Designing a minibinder for a sugar ABC transporter permease

A phenylalanine on a β-strand, with a helix alongside, marks the binding site on this target, a sugar ABC transporter permease from Cyanobacteriota (possibly just one domain). All structures and binding effects here come from computation rather than measurement.

Target sequence: MLITLEFQAPELDNEDLQVEVEKLLPQIREIEGVEQADLIEVDLLPQGSKAVGGFVLGAIKFVADNSKIIQGLMSLGDALLGDKTLKLTVKAADGSTFSGQAKSRDDLEYLLQQAEEFYQRRGQKQP

Starting binder, 89 residues: MSEQDKRELRELEEQLSPEELEELKRDFYRVLENGDEPMDVEGLEVIVKQDGDKVTIYIYDGILLEFEFKTKIQAMLFFIQEMAAKRAQ

A model of the two together, with the target as the first chain:
Amino acid sequence: MLITLEFQAPELDNEDLQVEVEKLLPQIREIEGVEQADLIEVDLLPQGSKAVGGFVLGAIKFVADNSKIIQGLMSLGDALLGDKTLKLTVKAADGSTFSGQAKSRDDLEYLLQQAEEFYQRRGQKQP
Amino acid sequence: MSEQDKRELRELEEQLSPEELEELKRDFYRVLENGDEPMDVEGLEVIVKQDGDKVTIYIYDGILLEFEFKTKIQAMLFFIQEMAAKRAQ
Repeated sequence: MLITLEFQAPELDNEDLQVEVEKLLPQIREIEGVEQADLIEVDLLPQGSKAVGGFVLGAIKFVADNSKIIQGLMSLGDALLGDKTLKLTVKAADGSTFSGQAKSRDDLEYLLQQAEEFYQRRGQKQP
Repeated sequence: MSEQDKRELRELEEQLSPEELEELKRDFYRVLENGDEPMDVEGLEVIVKQDGDKVTIYIYDGILLEFEFKTKIQAMLFFIQEMAAKRAQ
């Protein structure tokens, strides 16, 4: 299942936001079941995306191979959200997608719970 | 219908009476026919949009959730599952 995180922080300039997101990347890579975590190259997104250094501003993509993403992302907690807005997008193997945005810790917990439920229903690959 | 769709439908038929299932199917089509205006279903604000074969369900429950499906049947089964789950709360 492909997961995209996109952060927005209107009080940070673009470069400062990107530095904060780059600091999160190794922490996301440490989450059990997370694979291929990286920044998103600007040529992989629709026209109009903001960029820093050839990468989409505030964005991380990764592959999750199990439904434990909730526990892993929640363990990052304030580091993941802070005073930022987070958009989560989940793409299942059957081509269905889920997305939502969170601005508070409570919204993040609800959003991640919905992402796990979506994953459990739609994320299984059939060989 | 895919094999996954058939399994999901059988699970719903075990969970819901025939009357409940037909009611929720009708609700899905009413929301779809209502276009861009939200409808209240099981205490949630719901919009269903179709663009070609794709169907998108928007659900507001404190935050806005967006679900996109490749077929109307997938979207309908998902809608019924979510509304049935909300009804049980």

Initially, the binder's strand 4 pairs with the target's strand and rests against that phenylalanine, F98. Binder loop residues D61 and I63 meet the target's helix around Y110, and binder helices 1 and 3 reach further along it. Each variant mutates the binder and is compared with the incumbent, the best design so far.

1. What does F67->M do in the middle of strand 4? Predicted binding is unchanged. Methionine lies against the target's F98 and F118 as the ring did, while binder F69 and F78 also settle onto F118. A flexible hydrophobic chain seems an adequate substitute, but F67 stays.

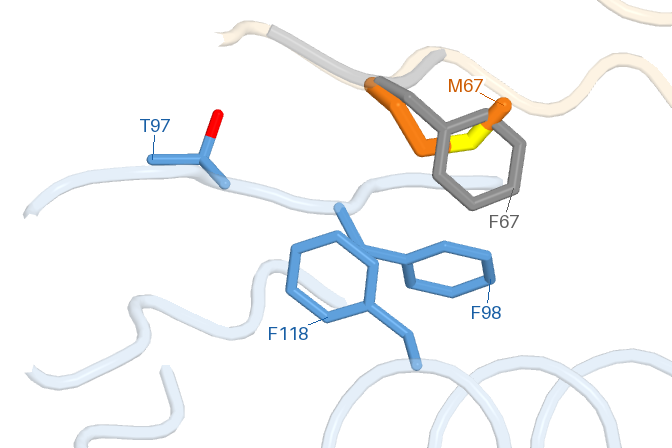
F67->M beside target T97, F98 and F118, with the old side chain gray, the new one orange and target residues blue. Only one of the repeated predictions is pictured each time, with dashes for its possible hydrogen bonds; the description keeps to bonds found in a majority of the models.

2. How does F78->D, in helix 3, fare? The modelled interface improves. Phenylalanine only grazed the target's R121, whereas aspartate forms a salt bridge with it. Complementing the arginine's positive charge probably accounts for the gain, and this variant becomes the incumbent.

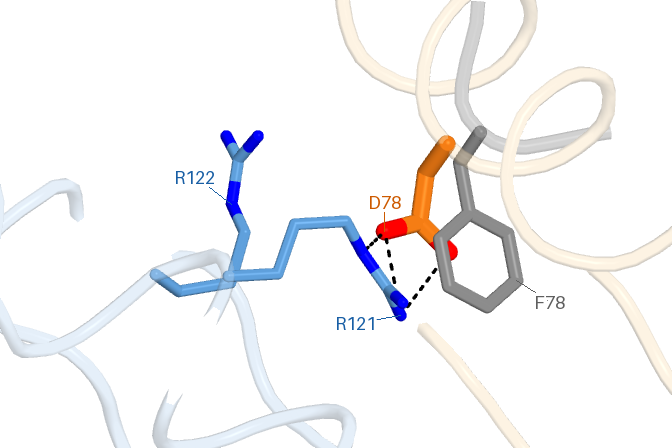
F78->D with target R121 and R122.

3. What follows from E66->F in strand 4? It comes out far behind in the prediction. E66 made a backbone hydrogen bond with the target's S99, but the variant cannot be placed reliably on the target. Phenylalanine has the same backbone groups, so the cause is unclear. E66 is kept.

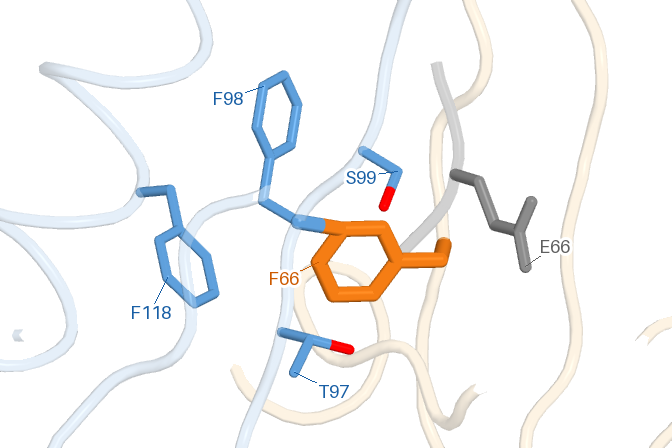
E66->F near target T97, F98, S99 and F118.

4. What is the effect of E82->Y in helix 3? The mutation is predicted to stabilize the complex. Glutamate paired with the target's R121 but also sat near the like charge of E117. Tyrosine leans on R121, and binder Q74 and K86 gain hydrogen bonds to target D94 and Y110, respectively. Relieving the repulsion may outweigh losing the salt bridge. The incumbent now carries D78 and Y82.

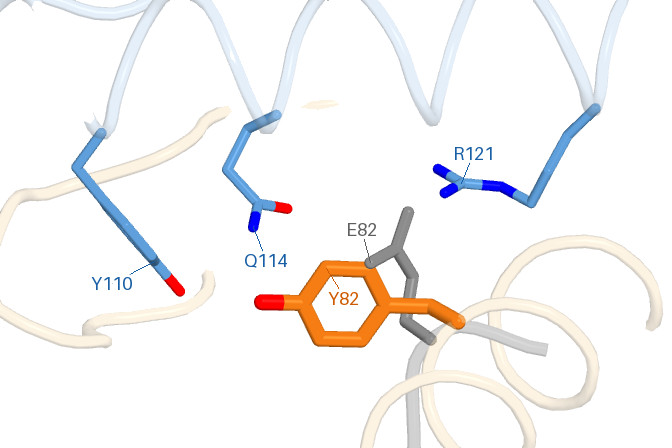
E82->Y among target Y110, Q114 and R121.

5. Does L65->I, in strand 4, make a difference? The prediction hardly moves. Both isomers nestle against the target's F98 and Q114, suggesting that the branch point matters little, although binder K86 loses its hydrogen bond to Y110. Leucine remains.

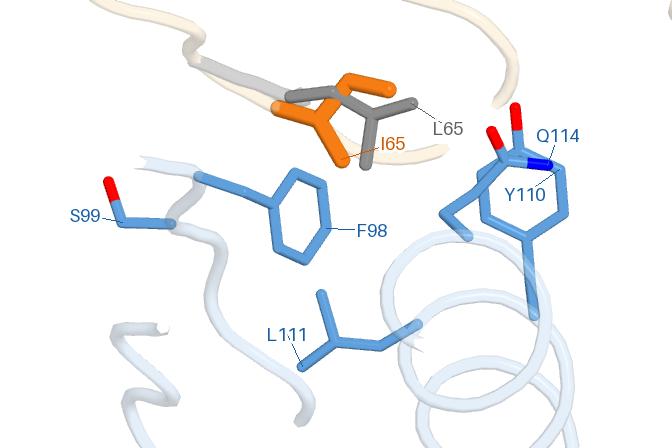
L65->I with target F98, S99, Y110, L111 and Q114.

6. How does D78->Y in helix 3 compare? The modelled interface deteriorates. In the incumbent, D78 forms salt bridges with both R121 and R122 of the target. Tyrosine spreads over these arginines and F118, but the added packing apparently cannot replace the charge pairing. D78 is retained.

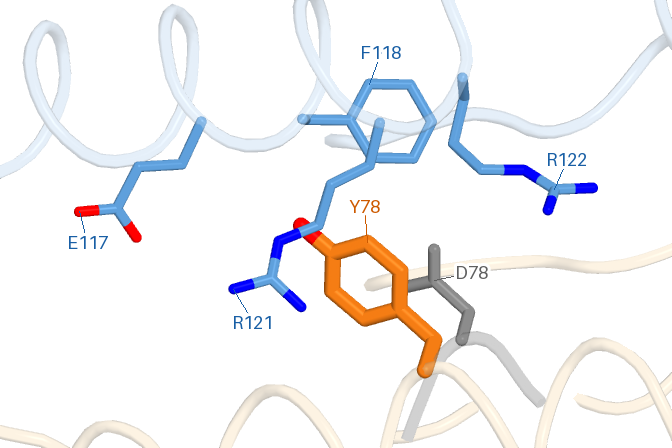
D78->Y beside target E117, F118, R121 and R122.

7. What happens with E68->N in strand 4? The variant is level with the incumbent in the prediction. The backbone hydrogen bond to the target's T97 survives, and asparagine adds another through its side chain, to no evident benefit. The backbone seems to be what counts here, and E68 stays.

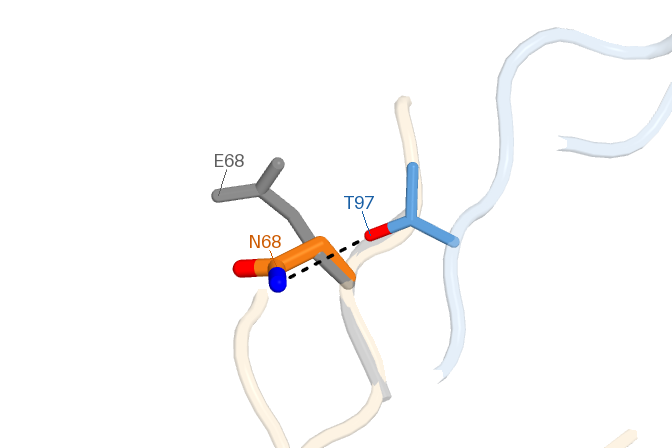
E68->N next to target T97.

8. And Q4->Y, early in helix 1? The predicted effect is neutral. Glutamine only brushed the target's D94 and R122, and tyrosine only brushes K125. Elsewhere, the binder-to-target contacts E11–K125, Q74–D94 and Y82–R121 disappear, so they look dispensable. The mutation is not adopted.

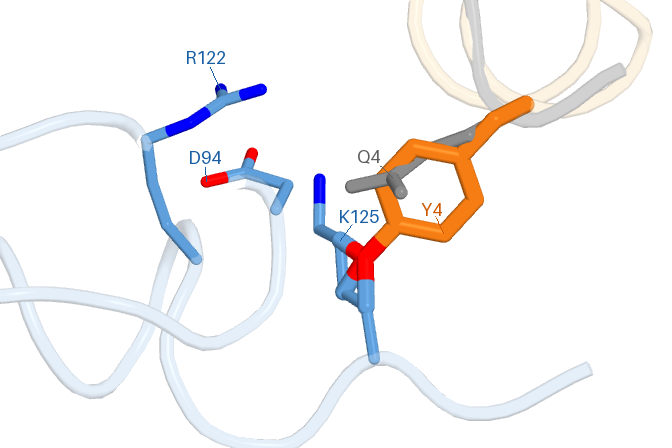
Q4->Y near target D94, R122 and K125.

9. What comes of R7->A, also in helix 1? Predicted binding stays about the same. Arginine scarcely reached the target's K125, and alanine makes no lasting contact. Binder E8 takes over from E11 as that lysine's partner. Position 7 appears peripheral, and the incumbent stands.

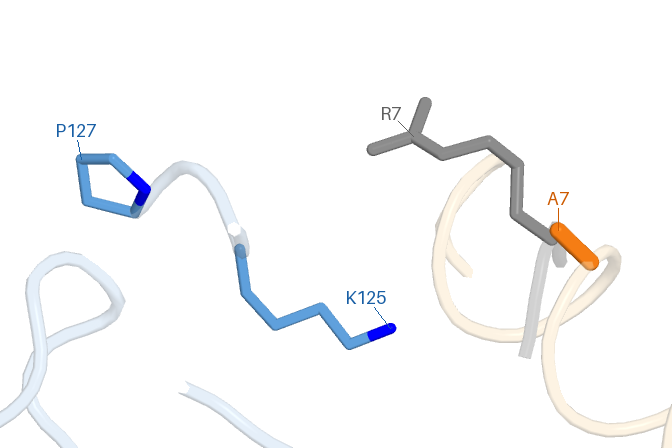
R7->A with target K125 and P127.

10. Where does D78->E leave helix 3? Predicted binding is reduced. Glutamate keeps the packing on target R121 and the salt bridges with R121 and R122, while Q74–D94 and Y82–R121 lapse, as they did harmlessly with Q4->Y. The contacts therefore do not explain the loss. Perhaps the longer, more flexible acid fits less well; aspartate stays.

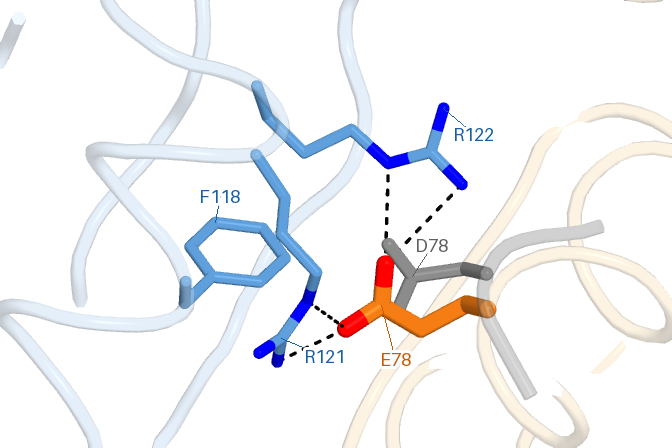
D78->E beside target F118, R121 and R122.

11. How does L64->Q in strand 4 turn out? The modelled interface is neither better nor worse. Either side chain merely skims the target's S99, G100 and Q101, which probably leaves little to choose between hydrophobic and polar. L64 is kept.

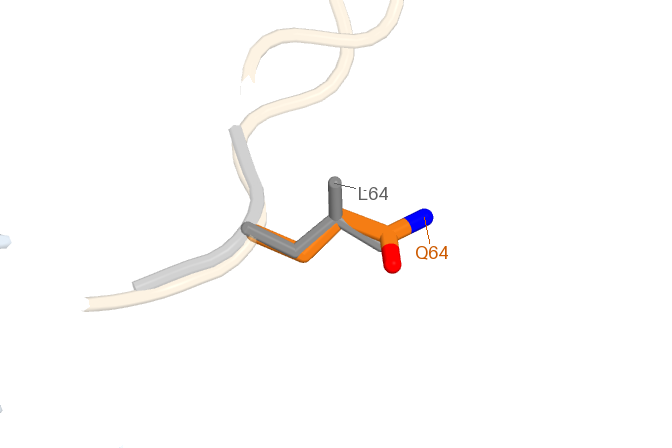
L64->Q, with no target residue near enough to be drawn.

12. What does E8->W do in helix 1? It is predicted to destabilize the complex. The salt bridge to the target's R122 gives way to packing on R121, and binder D78 also loses its pairing with R122. Leaving that arginine without these acidic partners is a plausible cause. E8 remains.

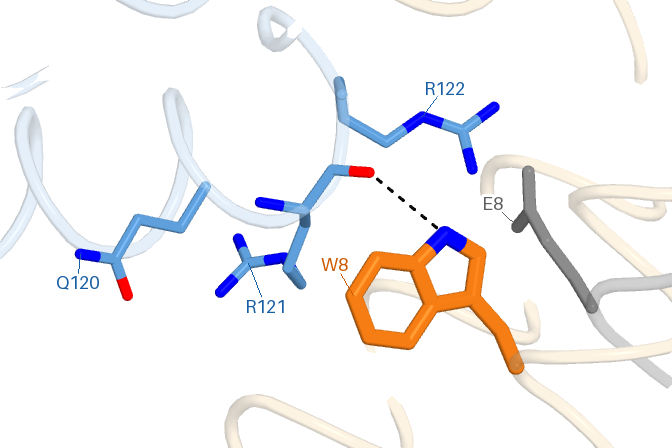
E8->W near target Q120, R121 and R122.

13. What about Y82->Q in helix 3? Predicted binding is essentially unchanged. Glutamine rests on the target's R121 as tyrosine did, though K86–Y110 is lost. This suggests that the earlier gain at position 82 came from removing the negative charge rather than adding a ring. Y82 stays in the incumbent.

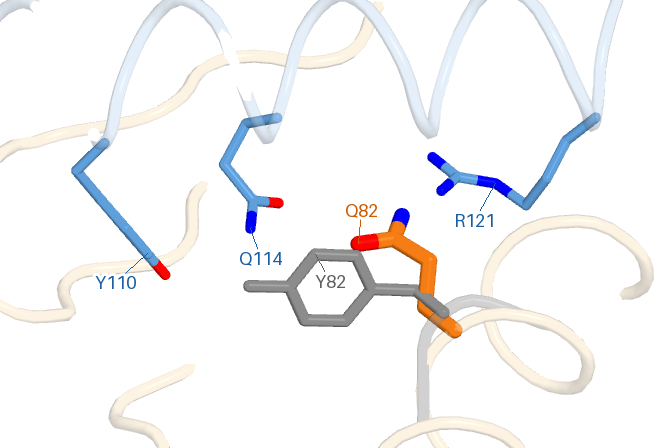
Y82->Q among target Y110, Q114 and R121.

14. How does F69->I fare at the end of strand 4? The predicted effect is negative. Phenylalanine sat against the target's S96, whereas isoleucine makes only glancing contact with S96, F118 and R122. The smaller side chain probably fills this space less well, and F69 is retained.

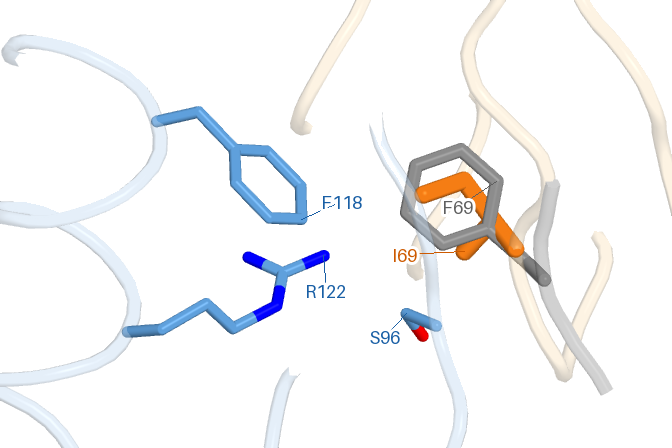
F69->I with target S96, F118 and R122.

15. What results from D78->K in helix 3? The variant falls behind in the prediction. Lysine finds a salt bridge with the target's E117 but gives up those with R121 and R122. A positive charge likely suits this arginine-rich spot poorly, even though binder E11 now pairs with R121. D78 stays.

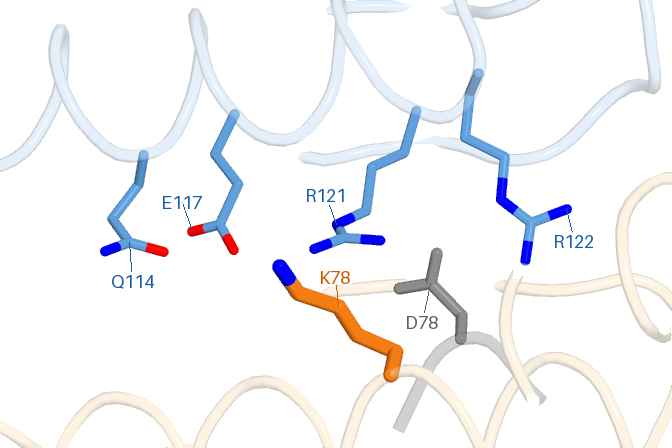
D78->K near target Q114, E117, R121 and R122.

16. And D78->Q, at the same position? Predicted binding weakens. The neutral amide hydrogen-bonds to the target's R121 but cannot form aspartate's salt bridges. Taken with the glutamate variant, this suggests that both negative charge and short reach matter. The incumbent is unchanged.

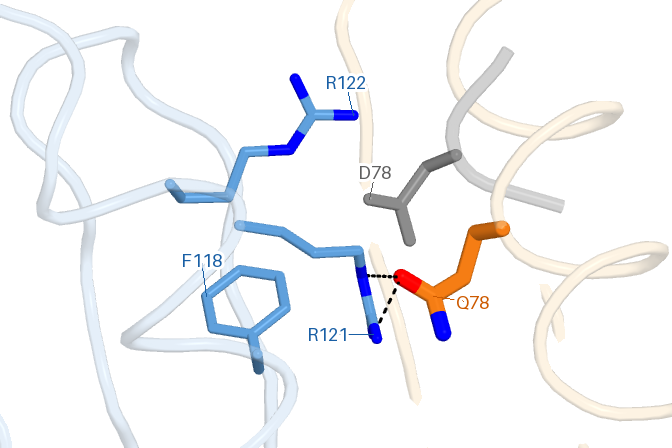
D78->Q beside target F118, R121 and R122.

17. What does E8->D change in helix 1? The predicted effect is negligible. Aspartate preserves the salt bridge to the target's R122 and also pairs with K125, which binder E11 releases. Unlike position 78, this one seems to accept either acid. E8 is kept.

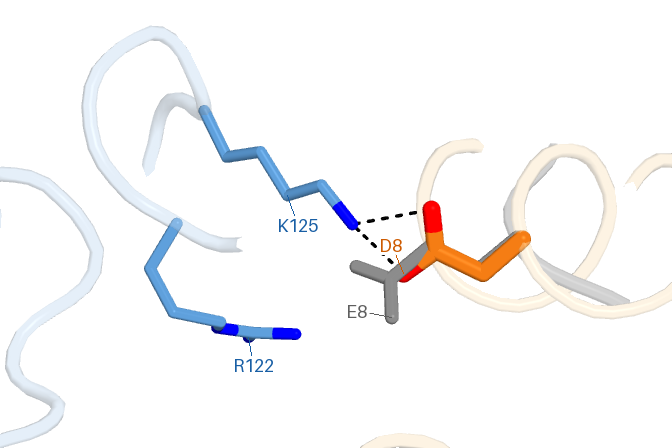
E8->D with target R122 and K125.

18. How does L65->Y in strand 4 compare? It roughly ties with the incumbent in the prediction. Tyrosine keeps the contacts with target F98 and Q114, reaches L111 and hydrogen-bonds to the backbone of Y110. However, binder D61 and I63 lose their hold on Y110, so gains and losses may cancel. L65 stays.

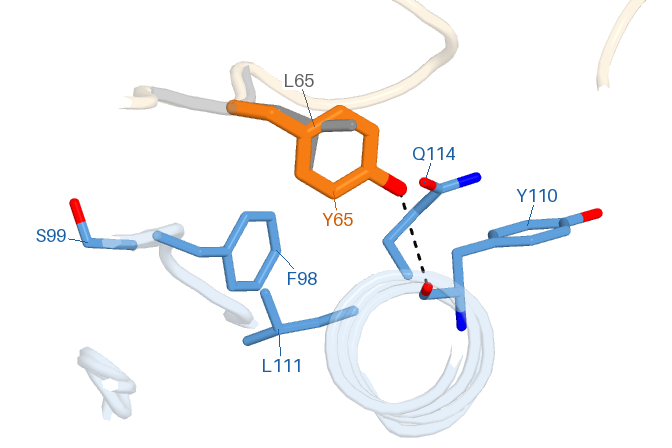
L65->Y among target F98, S99, Y110, L111 and Q114.

The best design overall carries F78->D + E82->Y. It comes out far ahead of the start in the prediction, with a confidently modelled interface.

Final sequence: MSEQDKRELRELEEQLSPEELEELKRDFYRVLENGDEPMDVEGLEVIVKQDGDKVTIYIYDGILLEFEFKTKIQAMLDFIQYMAAKRAQ

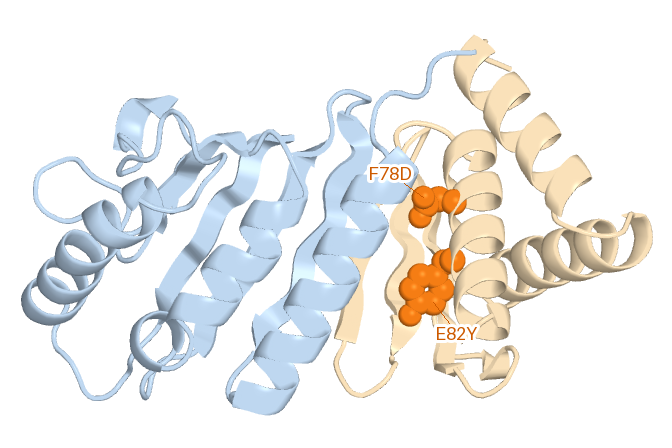
The final complex, with the target pale blue, the binder pale orange and side chains that differ from the start as orange spheres.

What does this target want from a binder? The predictions favor a paired strand, with binder positions 66 and 68 making backbone hydrogen bonds to target S99 and T97. Nonpolar or aromatic side chains cover the neighboring surface: leucine, isoleucine or tyrosine at 65 against F98, phenylalanine or methionine at 67 against F98 and F118, and phenylalanine at 69 against S96. Binder D61 and I63 meet Y110 but were never mutated.

Along the target's helix, the predictions favor matched charges: aspartate at binder position 78 for R121 and R122, either acid at 8 for R122, and a neutral residue such as tyrosine or glutamine at 82, near E117. They disfavor phenylalanine at 66, isoleucine at 69, tryptophan at 8, glutamate at 82 and every alternative to aspartate tried at 78, glutamate included. The mutations tried at binder positions 4, 7 and 64, on the fringe of the interface, make little predicted difference.